The target is the gliding motility lipoprotein GldH from Mucilaginibacter pallidiroseus, possibly one domain of it: MQGCTDPSMVIDDSREVSNHNWSYINRVKFDVKIDDTSKPYNLYLNLRVGGTYKYSNIFILLKQTSANKKKVATTRYEFKLANADGEWLGSGSGNLYSYQLPLRTKYKFPVAGTYHFEIEQNMRDNPLHDVSDVGLRVEKAQ

The starting binder, a nanobody numbered sequentially along the chain shown: DVQLQESGGGLVQAGGSLRLSCAASGSIDSLSMLGWWRQAPGKEREFVARIVDGEFKDLADSVKGRFTISIDSAENTLALQMNRLKPEDTAVYYCFAADDSEYWGQGTQVTVSS

Predicted structure:
């Protein structure tokens, strides 16, 4: 278990998407406890897609609700999943390709507490087909 | 449960303008994704425009610079201003909303004559 030897990790979790069809209303949700606001953190999207995924990119929305519930921030990210030749950029095994994609780098949380994160697909297809897993990794940055 | 009702469709000459409206039975400001899709005869329903969280606006490439999407909070409506209309814009236009569920309107016909 890499978590037992990774003291910087706060969370590294993924959820399987039902039937691998990711609808707009199926937001993937995580609660993340932040105890130390003096340190910066790195946030990553965990993503796994199948080899028949239709696009070379993906748009997602990251919604972050602050620990005091007074501020909600929504950011849209675009990630390249395949190069111009159609070669997948993720780590492949069988028909699945895995990615850990940067959302925020050296981000400082303003207050200690539990933050709520939601990840929503923001492609123009609904549901978005052939998405196997969606997740979040949060780690202390150095 | 949200009910959506489109209005403002009709027949217009190429180069003309139309403004579509979509009325919602509940507060439109509470819906996180709002948009317009359209379906021409014999084609699949295709994306036209959307607003996400009242903040992110996206338009299909075929309508950029000609269509504008907006929310009118006072009227509790979603609007689509369609300028410089072309015959290929002819379709049934559907209002769409999503939060914890997905909602579709009944559609309004837009016909652009050459």

Every structure and every binding outcome described here is a computer prediction, not a measurement.

## Round 1: F56G and S101Y

What happens when F56 in CDR2 becomes glycine and S101 in CDR3 becomes tyrosine? The double replacement is a much poorer predicted binder, so the starting design remains the incumbent. In that design, F56 lies against the target's L61, T75 and R76, while S101 only grazes the target's I25. The model finds no reliable placement for the variant, so its new contacts cannot be read. A likely factor is that glycine has no side chain with which to cover the patch under F56, though Y101 arrives at the same time and may share the blame.

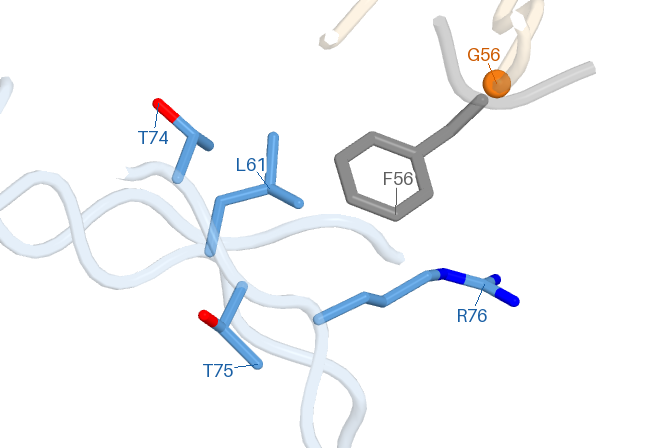
F56G, with the old side chain in gray, the new one in orange and the target's L61, T74, T75 and R76 in blue. In every panel, a dashed line is a polar contact in that particular model; only those that persist from model to model count as bonds in the text.

## Round 2: D100E and E102N

Can CDR3 take a longer acid at position 100 and an uncharged asparagine at position 102? This pair is a much poorer predicted binder, and the incumbent stays. There, D100 forms a salt bridge with the target's R27, and E102 rests on the target's I25 while hydrogen-bonding to its N126. D100E keeps the negative charge and E102N removes one, so charge loss at 102 may contribute. The pose is too uncertain to show which replacement does the damage.

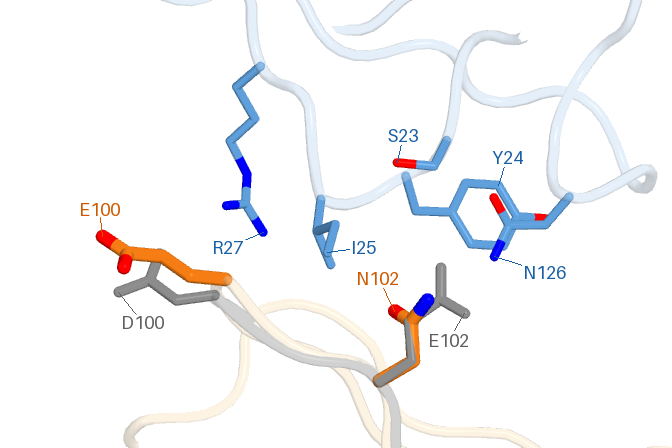
D100E and E102N laid onto the earlier design's pose, with the target's S23, Y24, I25, R27 and N126.

## Round 3: D99G and E102A

What if two CDR3 acids, D99 and E102, give way to the small residues glycine and alanine? The result is again a much poorer predicted binder, and nothing is carried forward. In the incumbent, D99 reaches the target's R27 twice, through a backbone hydrogen bond and through a side-chain salt bridge, and E102 touches I25 and N126. The replacements strip away two negative charges beside a positively charged target residue, which plausibly weakens the attraction. With no dependable pose, the two effects cannot be separated.

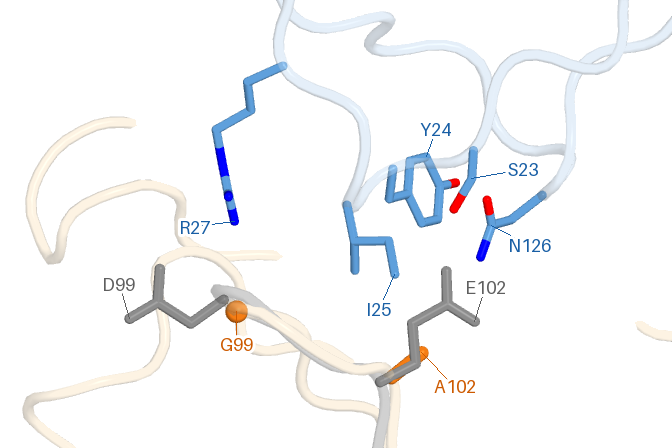
D99G and E102A, with the target's S23, Y24, I25, R27 and N126.

## Round 4: R50S and F56Y

Does CDR2 tolerate serine for R50 together with tyrosine for F56? It is a poorer predicted binder, though the drop is smaller than in the rounds so far, and the incumbent holds. R50 is a busy residue: it hydrogen-bonds to the target's Y24 and N122 and to the backbone of N122 and M123, despite sitting near the like-charged R76. Serine is much shorter, so it probably cannot cover all those partners. Tyrosine keeps an aromatic ring at 56, but this round cannot say whether its added hydroxyl helps or hurts, because the variant's pose is unsettled.

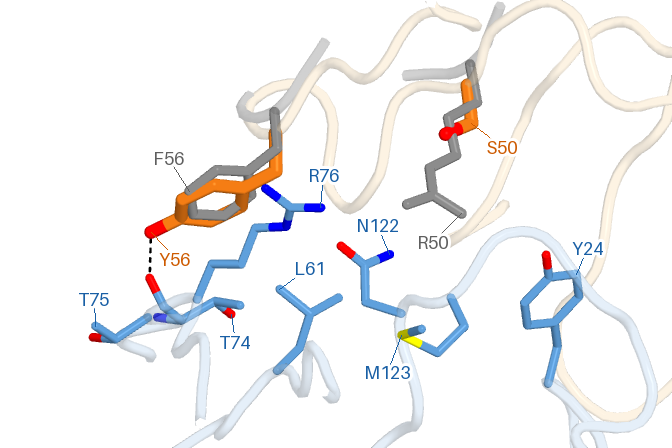
R50S and F56Y, with the target's Y24, L61, T74, T75, R76, N122 and M123.

## Round 5: L31F and D99N

Now L31 in CDR1 becomes phenylalanine and D99 in CDR3 becomes asparagine: does the design gain or lose? It is a better predicted binder, and both replacements join the incumbent. Residue 31 has no steady target contact before or after. At 99, the salt bridge with the target's R27 disappears, as it must when the charge goes, but the hydrogen bond from the binder's backbone to R27 survives. Elsewhere, D58 switches its salt bridge from the target's R76 to R124, R50 loses its hydrogen bond to N122, and D53 loses one to T74. The contacts listed do not explain the gain, and neither replacement can claim it alone.

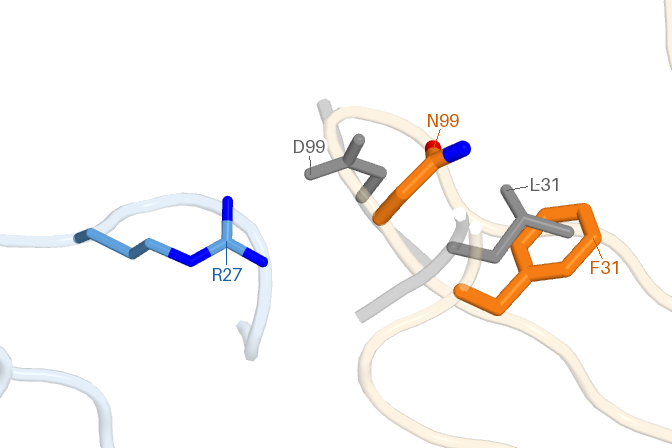
L31F and D99N, with the target's R27.

## Round 6: A98M

What does a lone replacement, methionine for A98 in CDR3, do? It is a better predicted binder and becomes part of the incumbent. Alanine at 98 has no steady contact with the target; methionine lies against the target's Y24 and I25. The longer, nonpolar side chain probably gains by covering nonpolar surface there. In the same model, R50 recovers its hydrogen bond to N122, and D58 returns from R124 to R76. Because only one residue changes, the gain belongs to A98M.

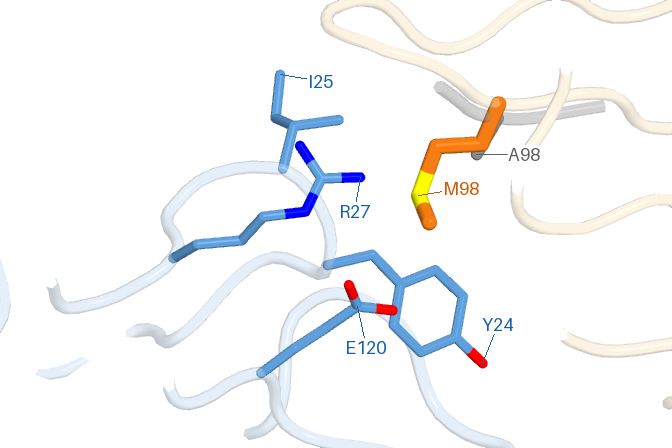
A98M, with the target's Y24, I25, R27 and E120.

## Round 7: L59A and D100W

Could L59 in CDR2 shrink to alanine while D100 in CDR3 grows into tryptophan? Together they make a much poorer predicted binder, so the incumbent is unchanged. L59 meets the target's R124 through a backbone hydrogen bond, which alanine could in principle still make. D100 is different: its salt bridge with the target's R27 depends on a negative charge that tryptophan lacks. That loss is a reasonable suspect, but the model gives no trustworthy pose to confirm it.

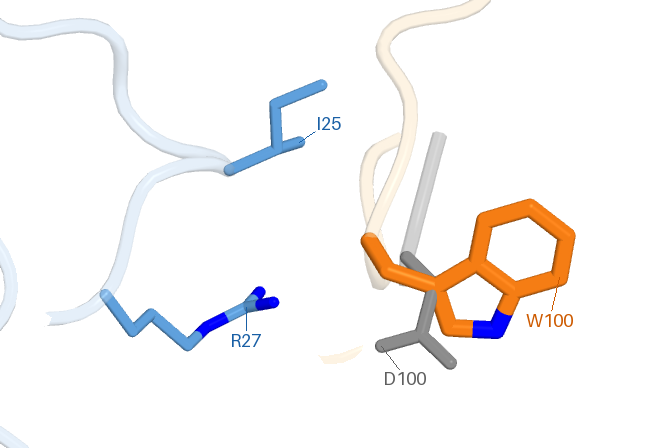
D100W laid onto the earlier design's pose, with the target's I25 and R27.

## Round 8: S32G and V52P

How does the design respond when S32 in CDR1 becomes glycine and V52 in CDR2 becomes proline? It is a much poorer predicted binder, and the incumbent stays put. V52 had been resting on the target's L61; P52 leaves it and makes only a light touch on N122. S32's slight contacts with the target's R27 and K63 vanish. The disturbance spreads: R50 loses its hydrogen bond to N122, D53 its salt bridge with K63, and D58 trades R76 for R124. Proline restricts the backbone, which may help to explain so broad a shift, but S32G is not ruled out.

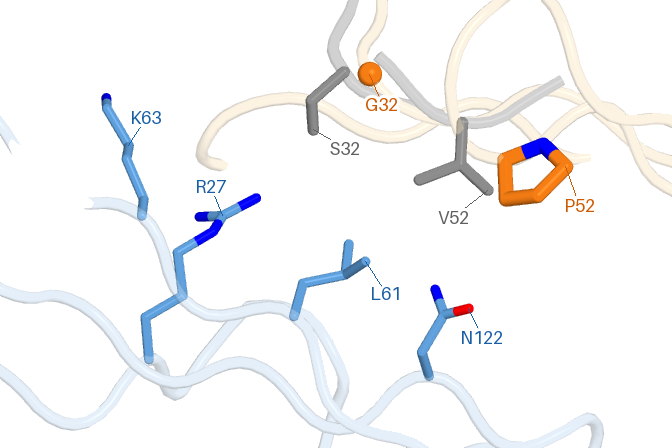
S32G and V52P, with the target's R27, L61, K63 and N122.

## Round 9: R50Y and D53Y

Can two tyrosines in CDR2 stand in for the charged residues R50 and D53? The answer is a much poorer predicted binder, and neither is kept. The new side chains are not idle. Y50 hydrogen-bonds to the target's N122, backbone included, and Y53 lies against L61 and T74 and hydrogen-bonds to E120. Yet R50's links to Y24 and to the backbone of M123 are gone, as are the salt bridges from D53 to K63 and from D58 to R76. Perhaps the new contacts do not repay the lost charge pairing.

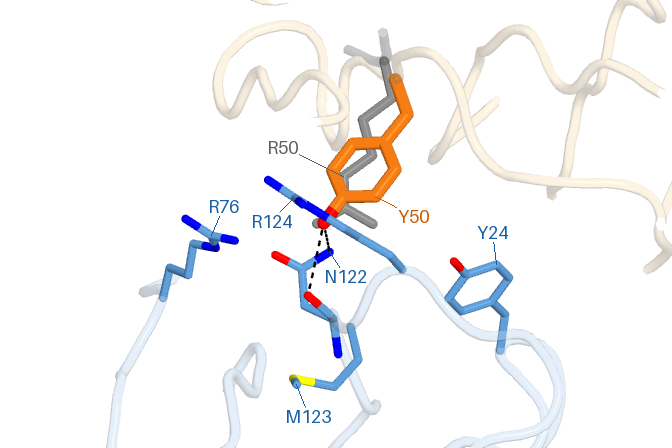
R50Y, with the target's Y24, R76, N122, M123 and R124.

## Round 10: F56W and K57T

What if F56 becomes tryptophan and its CDR2 neighbor K57 becomes threonine? The pair is a better predicted binder, and both replacements enter the incumbent. In the design just before this, F56 lies only against the target's R76. W56 spreads over L61, T74, T75 and R76, while residue 57 has no steady target contact either way. The larger aromatic surface is the likelier source of the gain, though K57T was never tried separately.

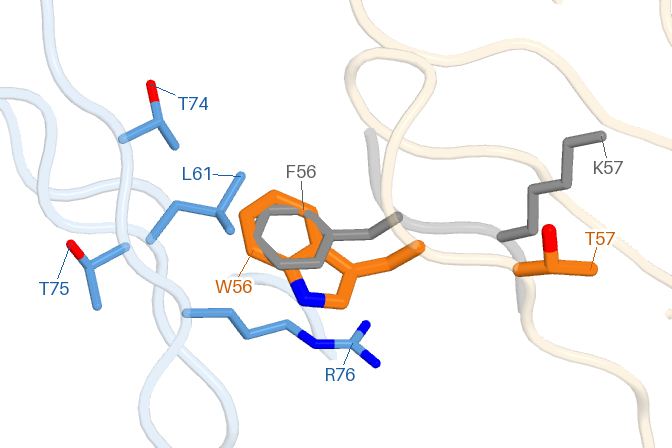
F56W and K57T, with the target's L61, T74, T75 and R76.

## Round 11: V52N and F96I

Are the nonpolar residues V52 in CDR2 and F96 in CDR3 open to asparagine and isoleucine? This is a much poorer predicted binder, and the incumbent survives. V52 rests on the target's L61 and F96 on its Y24. Asparagine puts a polar group where a nonpolar one met leucine, and isoleucine gives up an aromatic ring; either could cost affinity in the prediction. The model loses its firm placement, so the shares stay unknown.

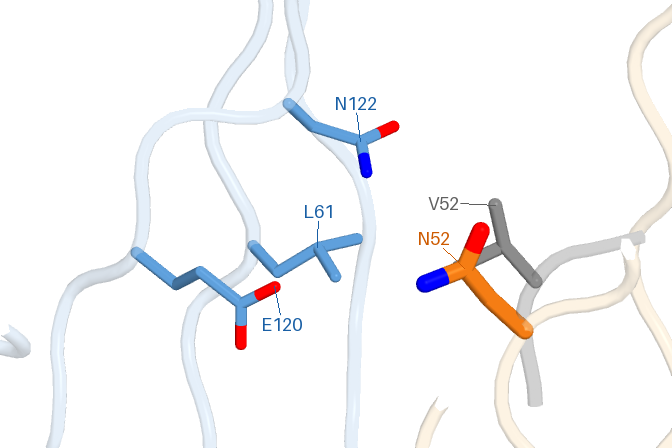
V52N, with the target's L61, E120 and N122.

## Round 12: L59Y and E102M

What follows from tyrosine at L59 in CDR2 and methionine at E102 in CDR3? A much poorer predicted binder follows, and the incumbent is kept. E102 touches the target's I25 and also hydrogen-bonds to N126. Methionine might still cover the isoleucine, but it is nonpolar and a poor substitute for the hydrogen bond. L59Y swaps in a bulkier side chain at a position whose recorded contact comes from the backbone. No reliable pose exists to weigh one against the other.

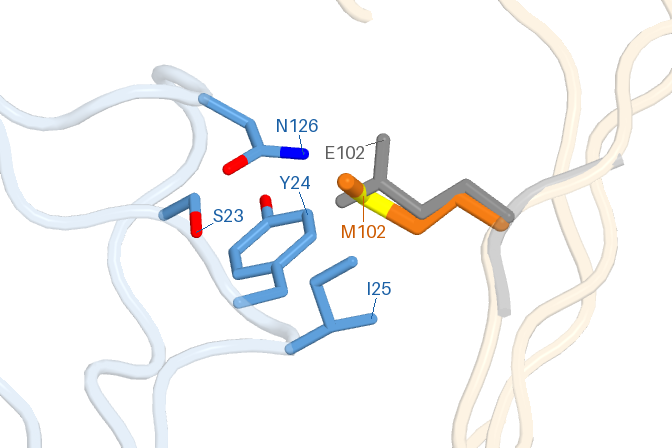
E102M laid onto the earlier design's pose, with the target's S23, Y24, I25 and N126.

## Round 13: R50E and E102W

Suppose R50 in CDR2 reverses its charge to glutamate and E102 in CDR3 becomes tryptophan: is anything gained? No, it is a much poorer predicted binder, and the incumbent remains. E50 would remove the like charges near the target's R76, which sounds attractive. But R50 also supplies hydrogen bonds to Y24, N122 and the backbone of N122 and M123, and E102 supplies one to N126. Losing that polar network may outweigh the relief, although the uncertain pose leaves this as inference.

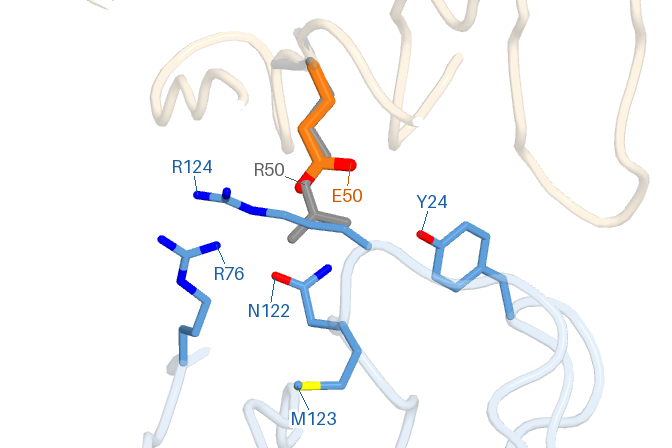
R50E laid onto the earlier design's pose, with the target's Y24, R76, N122, M123 and R124.

## Round 14: M98L

Does it matter whether residue 98 in CDR3 is methionine or leucine? Hardly: the replacement leaves predicted binding about the same, and the incumbent keeps M98. L98 still lies against the target's Y24 but no longer registers against I25. Both side chains are nonpolar and similar in size, which probably accounts for the near tie.

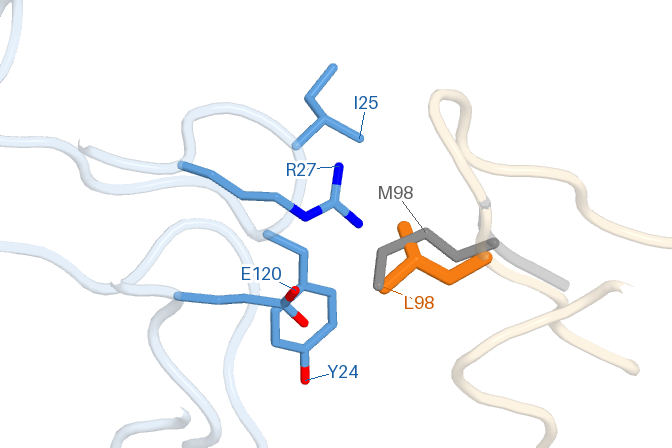
M98L, with the target's Y24, I25, R27 and E120.

## Round 15: F96M and S101L

If methionine works at 98, does it also work at 96, here alongside leucine at S101? The CDR3 pair is a much poorer predicted binder, so neither is adopted. F96 had lain firmly against the target's Y24; M96 makes only slight contact. L101, despite its size, gets no closer to I25 than serine did. R50 also drops its hydrogen bond to N122, W56 loses T75, and D58 moves from R76 to R124. An aromatic ring may suit Y24 better here, but S101L could contribute.

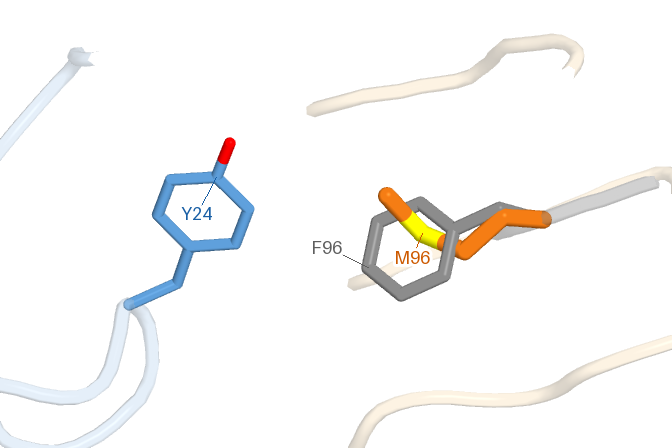
F96M, with the target's Y24.

## Round 16: L59Q and D100Y

What about glutamine at L59 in CDR2 with tyrosine at D100 in CDR3? It is a poorer predicted binder, and the incumbent stands. Q59 keeps the backbone hydrogen bond to the target's R124. Y100, however, has only glancing contact with I25 and R27, where D100 held a salt bridge with R27. Losing that charge pair is the probable cost, even though D58 adds a salt bridge to R124. R50's hydrogen bond to N122 also goes.

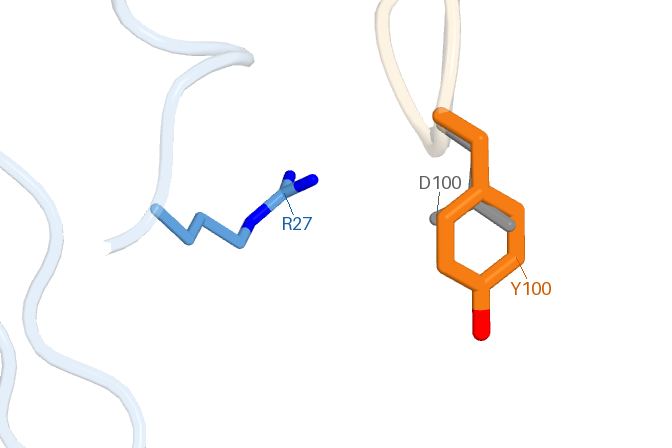
D100Y, with the target's R27.

## Round 17: S32H and M98L

Can histidine at S32 in CDR1 add something when paired with leucine at 98 in CDR3? The combination is a poorer predicted binder, and it is set aside. H32 does find a partner, touching and hydrogen-bonding to the target's E120. But R50 loses its hydrogen bonds to Y24 and N122, and W56 loses T74. Since M98L alone changed almost nothing, suspicion falls on S32H, perhaps because the bulkier side chain disturbs its neighbors.

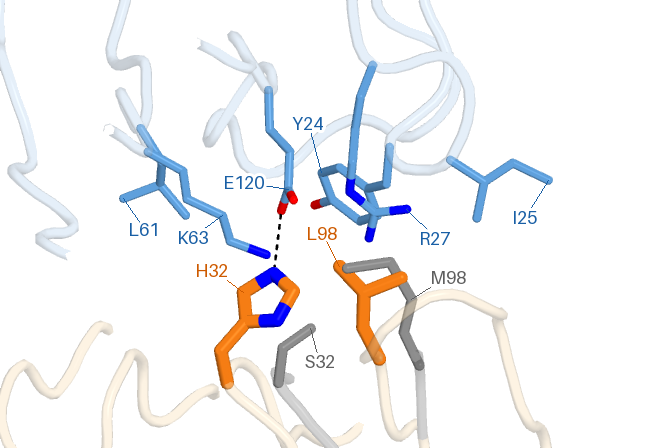
S32H and M98L, with the target's Y24, I25, R27, L61, K63 and E120.

## Round 18: S32D and W56A

Would an acid at S32 in CDR1 make up for cutting W56 in CDR2 back to alanine? It does not: this is a much poorer predicted binder, and the incumbent is retained. D32 gains a salt bridge with the target's R27, and W37 now touches Y24. A56, though, has no steady contact where W56 covered L61, T74, T75 and R76. Losing that broad aromatic surface is the likeliest cost, with S32D's own effect unresolved.

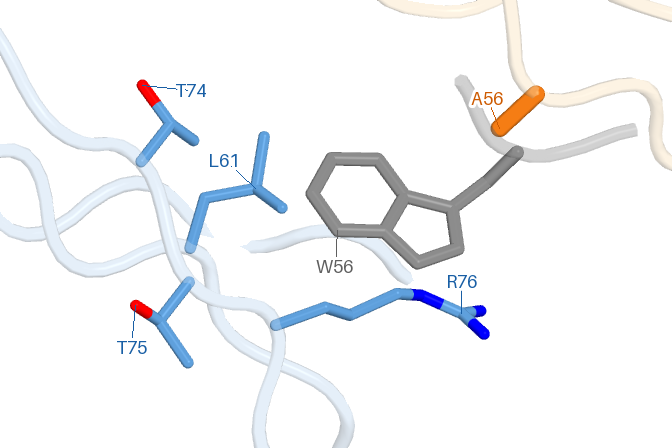
W56A, with the target's L61, T74, T75 and R76.

## What the target wants

The overall best is the incumbent from round 10, which carries L31F, D99N, A98M, F56W and K57T. It is a much better predicted binder than the starting design: DVQLQESGGGLVQAGGSLRLSCAASGSIDSFSMLGWWRQAPGKEREFVARIVDGEWTDLADSVKGRFTISIDSAENTLALQMNRLKPEDTAVYYCFAMNDSEYWGQGTQVTVSS

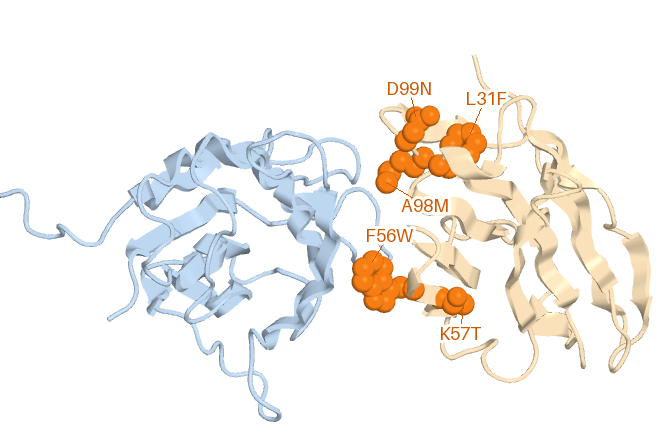
The whole final complex, with the target in pale blue, the binder in pale orange and the side chains that differ from the start as orange spheres.

What do the predictions favor against this target? At 56, a large aromatic side chain: tryptophan covers L61, T74, T75 and R76, and both attempts to cut the position down to glycine or alanine fare much worse. At 98, a medium-sized nonpolar side chain against Y24: methionine beats alanine on its own, and leucine matches it. These are the best-supported lessons, although F56W came with K57T.

Other positions look worth protecting, with more doubt, because they changed only in pairs. R50 appears to need arginine's reach and hydrogen bonding, as serine, tyrosine and glutamate all come with losses. V52 and F96 seem to want nonpolar contact with L61 and Y24, with an aromatic ring preferred at 96. D100, facing R27, does poorly in every pair that alters it, even with glutamate, and E102 does poorly whenever its charge is removed.

Where the binder's backbone makes the contact, the side chain may have more freedom. N99 keeps its hydrogen bond to R27 without a charge, but glycine there came with a large loss. L59 is less encouraging, since even glutamine, which keeps the bond to R124, appears in a poorer design.

What should a designer avoid? The predictions argue against shrinking residue 56, against removing the acids at 100 and 102, and against trading R50 for a shorter or oppositely charged side chain. They also caution against judging a replacement by its new contacts alone: Y53, H32 and D32 all gain partners on the target, yet each belongs to a poorer predicted binder.